# Nanobody designs against a regulator of ribonuclease activity B domain

The target was a regulator of ribonuclease activity B domain-containing protein, and the sequence used may represent a single domain of it.

Target sequence: MTDDAVPHEERDAMVRASLAEHGDSGITPRHTLFYFYGAGDHDDLNEVARRAGFLTRGQDDCTILETTMAVDQTSFDPVSAMMQSWAAAFQLDYDGWECAVVTN

Starting nanobody (VHH): QLQLVETGGGLVKPGGSLRLSCVVSGFISGPDYMAWVRQAPGKELEWVSSIDLSSGDTYYEDSVKGRFTISTDNAKNTLYLQMSSLKPEDTAVYYCARHLGGEYLRFYWGQGTQVTVSS

The site on the target combined a helical face (E10, R11, M14, V15, S18, L19 and H22) with strand residues (H31, L33, Y35, Y37, D95 and W97 to A100), bordered by loop residues D3, D4, V6 and V101. Numbering is sequential along each chain and follows no antibody scheme.

All structures and outcomes here are computed predictions, plausible but untested by experiment. Each design was compared with the parent sequence, meaning the best one up to that point.

## 1. F107K

F107K, in the binder's CDR3 loop, was predicted to be harmful. Neither the starting nanobody nor the variant could be placed reliably on the target, so contacts could not explain the decline. The parent sequence stayed unchanged.

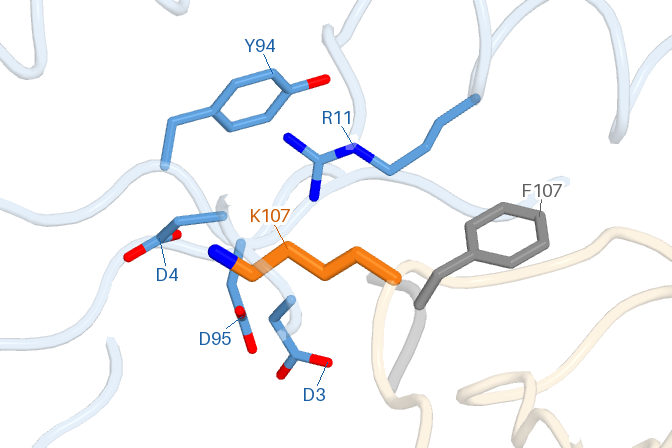
F107K with the old binder laid onto the new pose, showing the old side chain in gray, the new one in orange and target D3, D4, R11, Y94 and D95 in blue. Each close-up shows one of several predicted models, with close polar atoms joined by dashes; the text follows the consensus of the predictions, so the two can differ.

## 2. R106L

With R106L, at the neighboring CDR3 position, computed binding went down. The replacement exchanged a positive charge for a hydrocarbon side chain, but with both poses uncertain, no lost interaction could be identified. Arginine was retained.

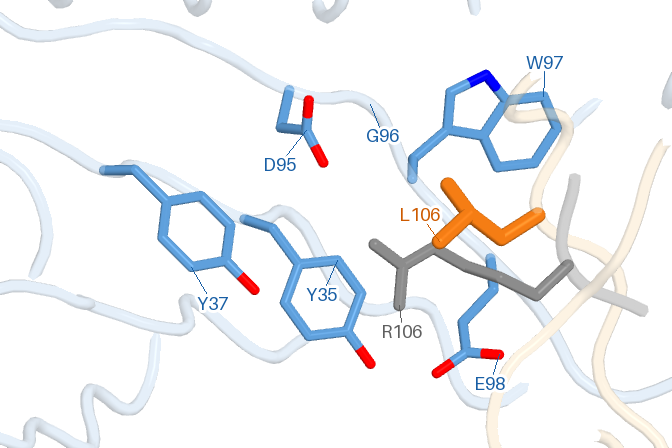
R106L beside target Y35, Y37, D95, G96, W97 and E98.

## 3. F107I

F107I was a far better predicted binder and became the parent sequence. The previously unsettled nanobody now took a defined position, with I107 against M14 and V15 on the target's helix. A compact, branched hydrocarbon probably suited this nonpolar patch better than either a phenyl ring or a charged lysine.

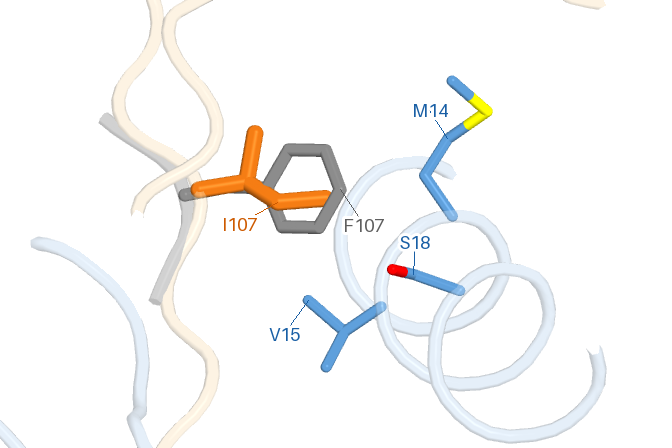
F107I with target helix residues M14, V15 and S18.

## 4. R106G

R106G was predicted to weaken binding greatly and was not kept. In the parent sequence, R106 lay against target Y35 and E98 and formed a salt bridge with target D95. Glycine offered no side chain for either role and may also have loosened the loop. The variant had no dependable pose.

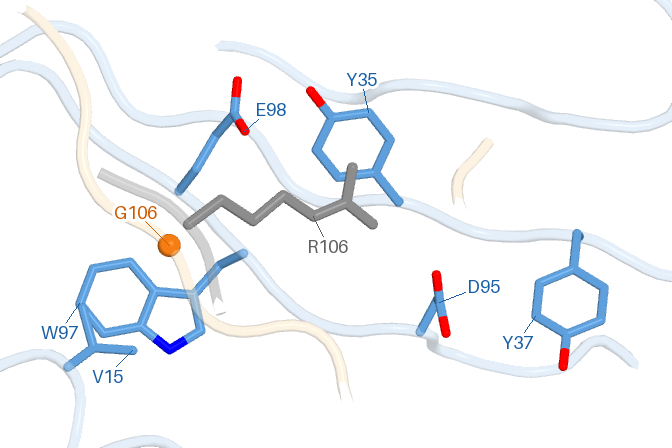
R106G among target V15, Y35, Y37, D95, W97 and E98.

## 5. I107T

Predicted affinity was much lower with I107T, so isoleucine stayed. Where I107 had covered target M14 and V15, the model could no longer settle on a binding arrangement. Threonine shares isoleucine's branching but is smaller and polar, which suggested that this patch needed hydrophobic surface as well as a suitable shape.

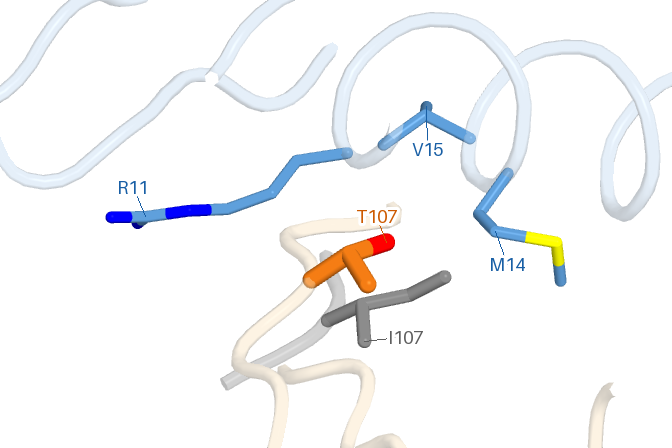
I107T near target R11, M14 and V15.

## 6. R106L

R106L, now made with I107 present, gave a far poorer predicted binder and was dropped. Leucine could in principle have replaced some of arginine's packing against target Y35 and E98, but not its salt bridge to D95. The pose became uncertain, suggesting that hydrophobic bulk alone was insufficient here.

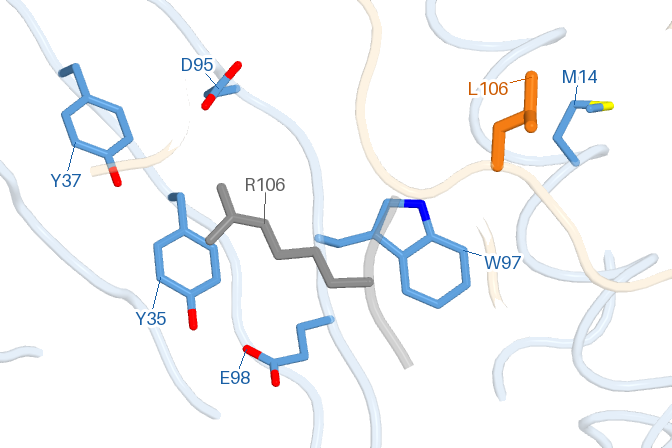
The R106L variant laid onto the earlier design's pose, with target M14, Y35, Y37, D95, W97 and E98.

## 7. H99I

H99I, early in CDR3, was predicted to be helpful and joined F107I in the parent sequence. The binder's histidine had only grazed target S18, and isoleucine made no persistent contact with the target. Direct contacts therefore did not explain the gain, although an effect on the loop's own packing was possible.

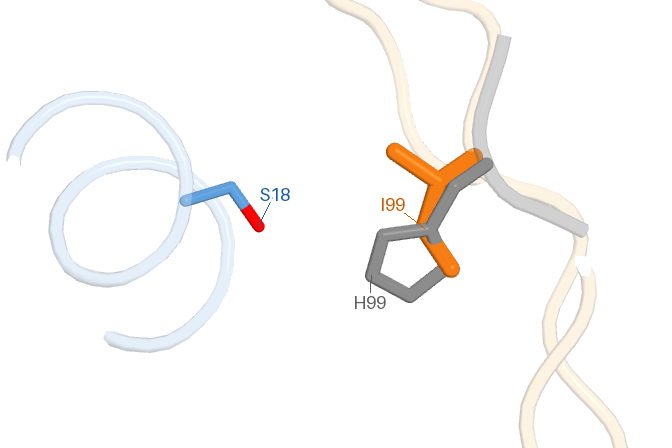
H99I shown with target S18.

## 8. Y108R

Computed binding went down with Y108R in CDR3, and tyrosine was retained. Y108 had only brushed target D95, whereas R108 formed a salt bridge with it. Binder Y95 also gained a hydrogen bond to the backbone of target D4, but binder R106 lost one to the backbone of target D95. The two arginines may have competed for the same aspartate, at a cost that outweighed the new contacts.

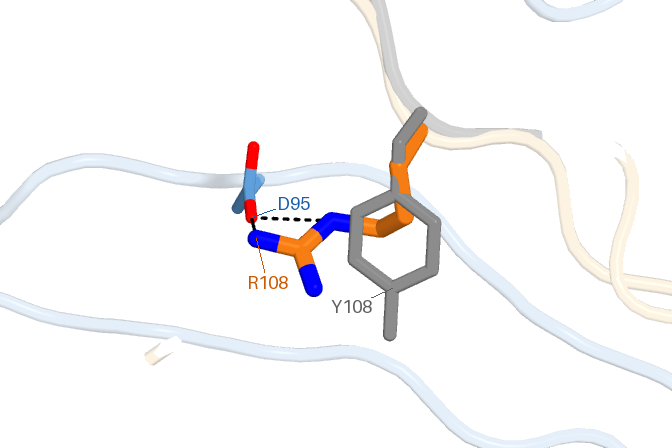
Y108R beside target D95.

## 9. I107Y

I107Y was predicted to weaken binding and was set aside. Tyrosine preserved the packing against target M14 and V15, extended it to S18, and hydrogen bonded to S18 and the M14 backbone. However, binder R106 lost its hydrogen bond to the backbone of target D95. The larger ring may have shifted the adjacent arginine.

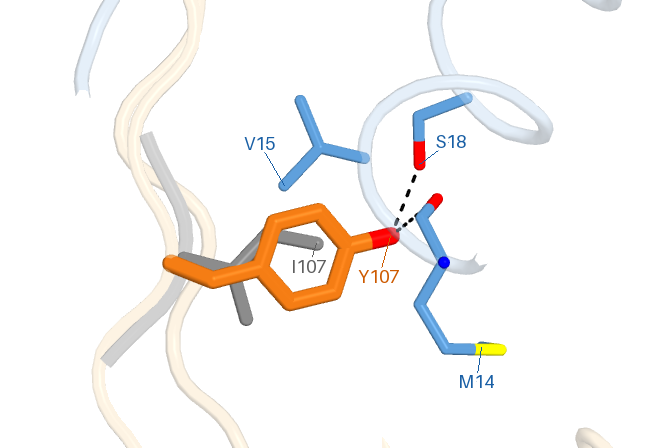
I107Y with target M14, V15 and S18.

## 10. L105H

L105H, in CDR3, was predicted to be very harmful and was not carried forward. Leucine had rested against target V15, S18 and L19. Histidine kept the latter two contacts and the backbone pairing with target C99, added a hydrogen bond to S18 and reached H22 and V101, but lost V15. The added contacts apparently could not compensate for putting a polar ring on a largely hydrophobic surface.

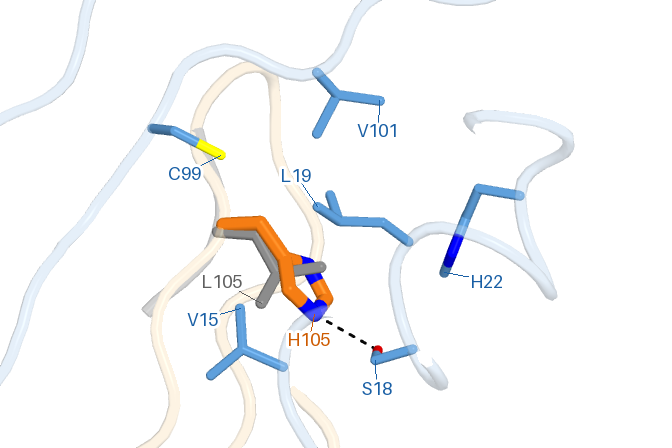
L105H among target V15, S18, L19, H22, C99 and V101.

## 11. I107F

I107F, which restored the starting residue, sent computed binding sharply down, and I107 remained. Phenylalanine touched target S18 as well as M14 and V15, but the hydrogen bond from binder R106 to the target D95 backbone disappeared again. Both aromatic replacements thus seemed too bulky, with tyrosine's hydrogen bonds perhaps softening its penalty.

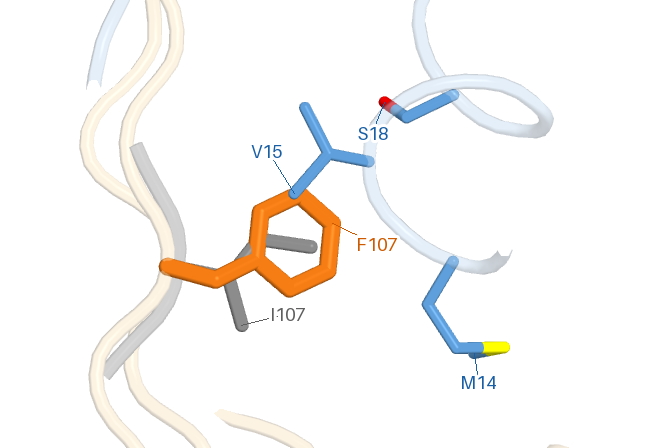
I107F next to target M14, V15 and S18.

## 12. G101T

Predicted affinity was higher with G101T, which was added to the parent sequence alongside H99I and F107I. This CDR3 glycine had made no lasting target contact, while threonine hydrogen bonded to H22 on the target's helix. That bond plausibly accounted for the gain, though reduced loop flexibility could also have contributed.

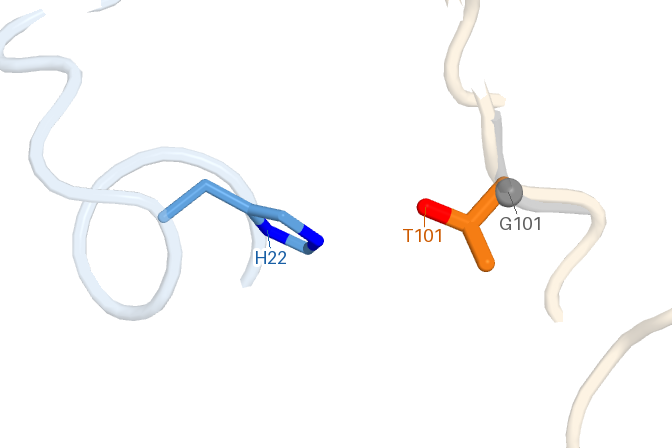
G101T shown with target H22.

## 13. R106N

R106N made a much poorer predicted binder and was discarded. Arginine had contacted target Y35 and E98 and held D95 through both a salt bridge and a hydrogen bond to its backbone. With asparagine, no reliable complex emerged. Taken with glycine and leucine, this suggested a need for arginine's length, its charge or both.

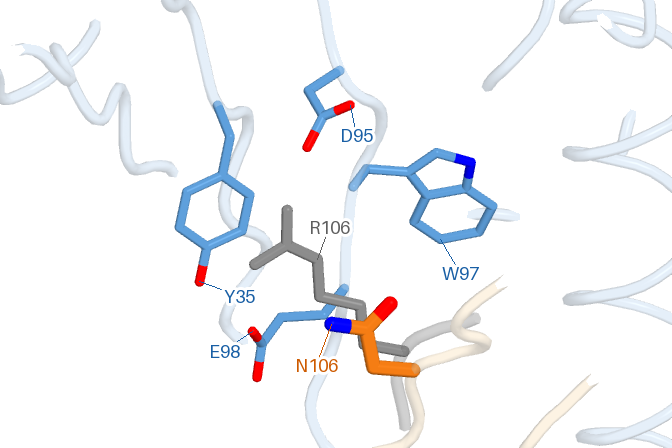
R106N near target Y35, D95, W97 and E98.

## 14. Y104R

Y104R, in CDR3, was predicted to be harmless but offered no clear advantage, so tyrosine stayed. Y104 had hydrogen bonded to target H31 and lain across H31, L33, E98, C99 and A100. Arginine kept that bond and the packing with H31, C99 and A100, adding a hydrogen bond to the H31 backbone and a salt bridge with E98. These polar gains may have balanced the lost ring packing.

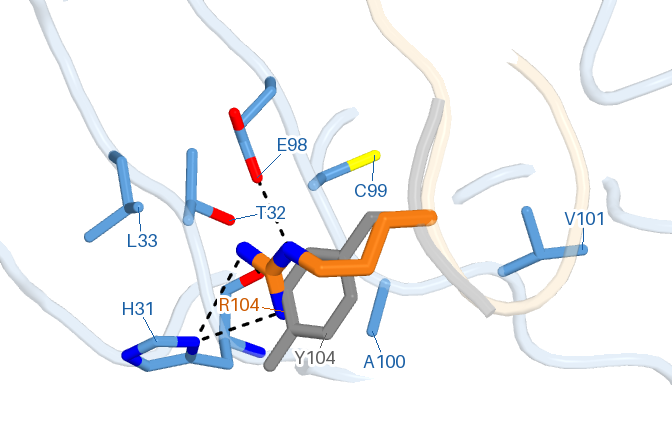
Y104R with target H31, T32, L33, E98, C99, A100 and V101.

## 15. Y104L

With Y104L, predicted affinity was far lower, and the parent sequence was unchanged. The variant could not be positioned with confidence. Leucine is shorter than tyrosine and arginine, and its side chain cannot hydrogen bond to target H31, so reach and a polar tip were probably what the two tolerated residues had supplied.

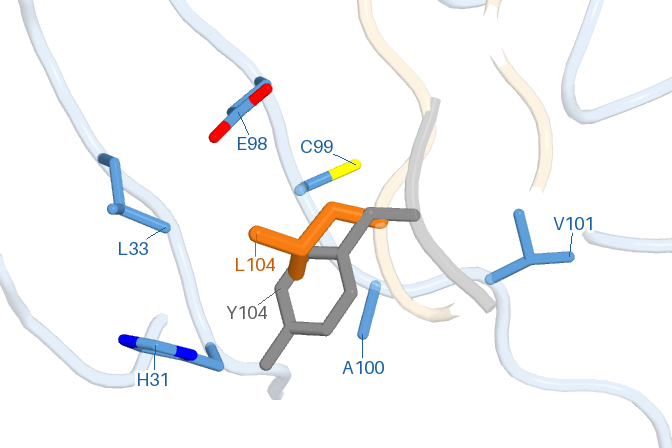
Y104L beside target H31, L33, E98, C99, A100 and V101.

## 16. L105H

L105H, this time with T101 present, was predicted to weaken binding, and leucine was kept. Histidine again gave up target V15 for contacts with H22 and V101 and a hydrogen bond to S18, leaving the backbone pairing with C99 intact. Binder T101 also lost its hydrogen bond to target H22, possibly because the new ring crowded that residue.

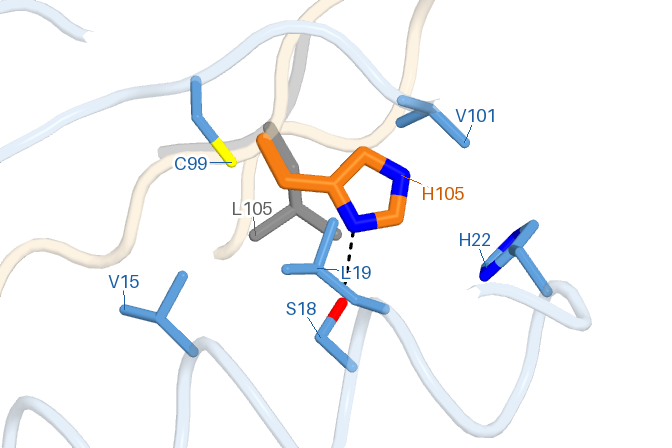
L105H with target V15, S18, L19, H22, C99 and V101.

## The final design and the target's preferences

The best design overall was H99I+G101T+F107I. It was a far better predicted binder than the start, although its interface was modelled with only moderate confidence.

Final sequence: QLQLVETGGGLVKPGGSLRLSCVVSGFISGPDYMAWVRQAPGKELEWVSSIDLSSGDTYYEDSVKGRFTISTDNAKNTLYLQMSSLKPEDTAVYYCARILTGEYLRIYWGQGTQVTVSS

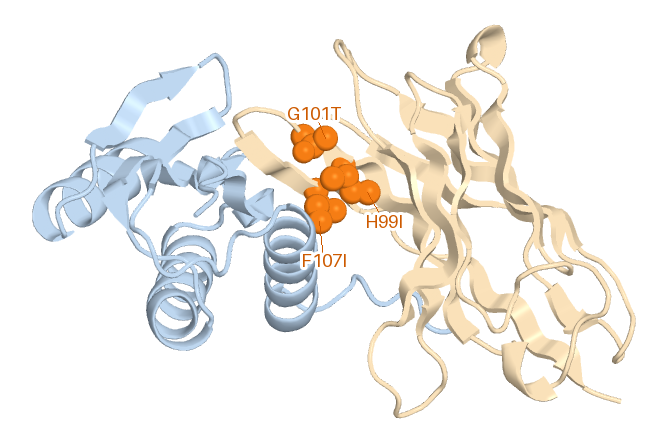
The whole final complex, with the target in pale blue, the binder in pale orange and the side chains of H99I+G101T+F107I as orange spheres.

In the model, CDR3 bridged the target's helix and strands, with binder E103 and L105 making backbone-to-backbone hydrogen bonds to target V101 and C99, respectively. The framework extended the interface. Binder V37, L45, Y95 and W109 together covered target V6, E10, R11 and M14, while binder Q1, Q39 and Y95 hydrogen bonded to target D95, E10 and the D4 backbone, in that order. These framework positions were never varied, so their importance remained untested.

The predictions favored a division of labor across binder positions 104 to 107. Toward the helix, they favored medium-sized aliphatic side chains, L105 and I107, over target M14, V15 and L19. Toward the strands, they favored long side chains with polar ends: tyrosine or arginine at 104 to reach target H31, and arginine at 106 to pair with target D95. Around this core, they preferred threonine at 101, within reach of target H22, and isoleucine at 99, for reasons the contacts did not reveal.

The same predictions argued against leucine at 104, histidine at 105, shorter uncharged residues at 106, aromatic or polar residues at 107, and a second arginine at 108. Several of these added contacts while computed binding fell. A new contact was predicted to help only where it left the hydrophobic packing and R106's hold on target D95 intact.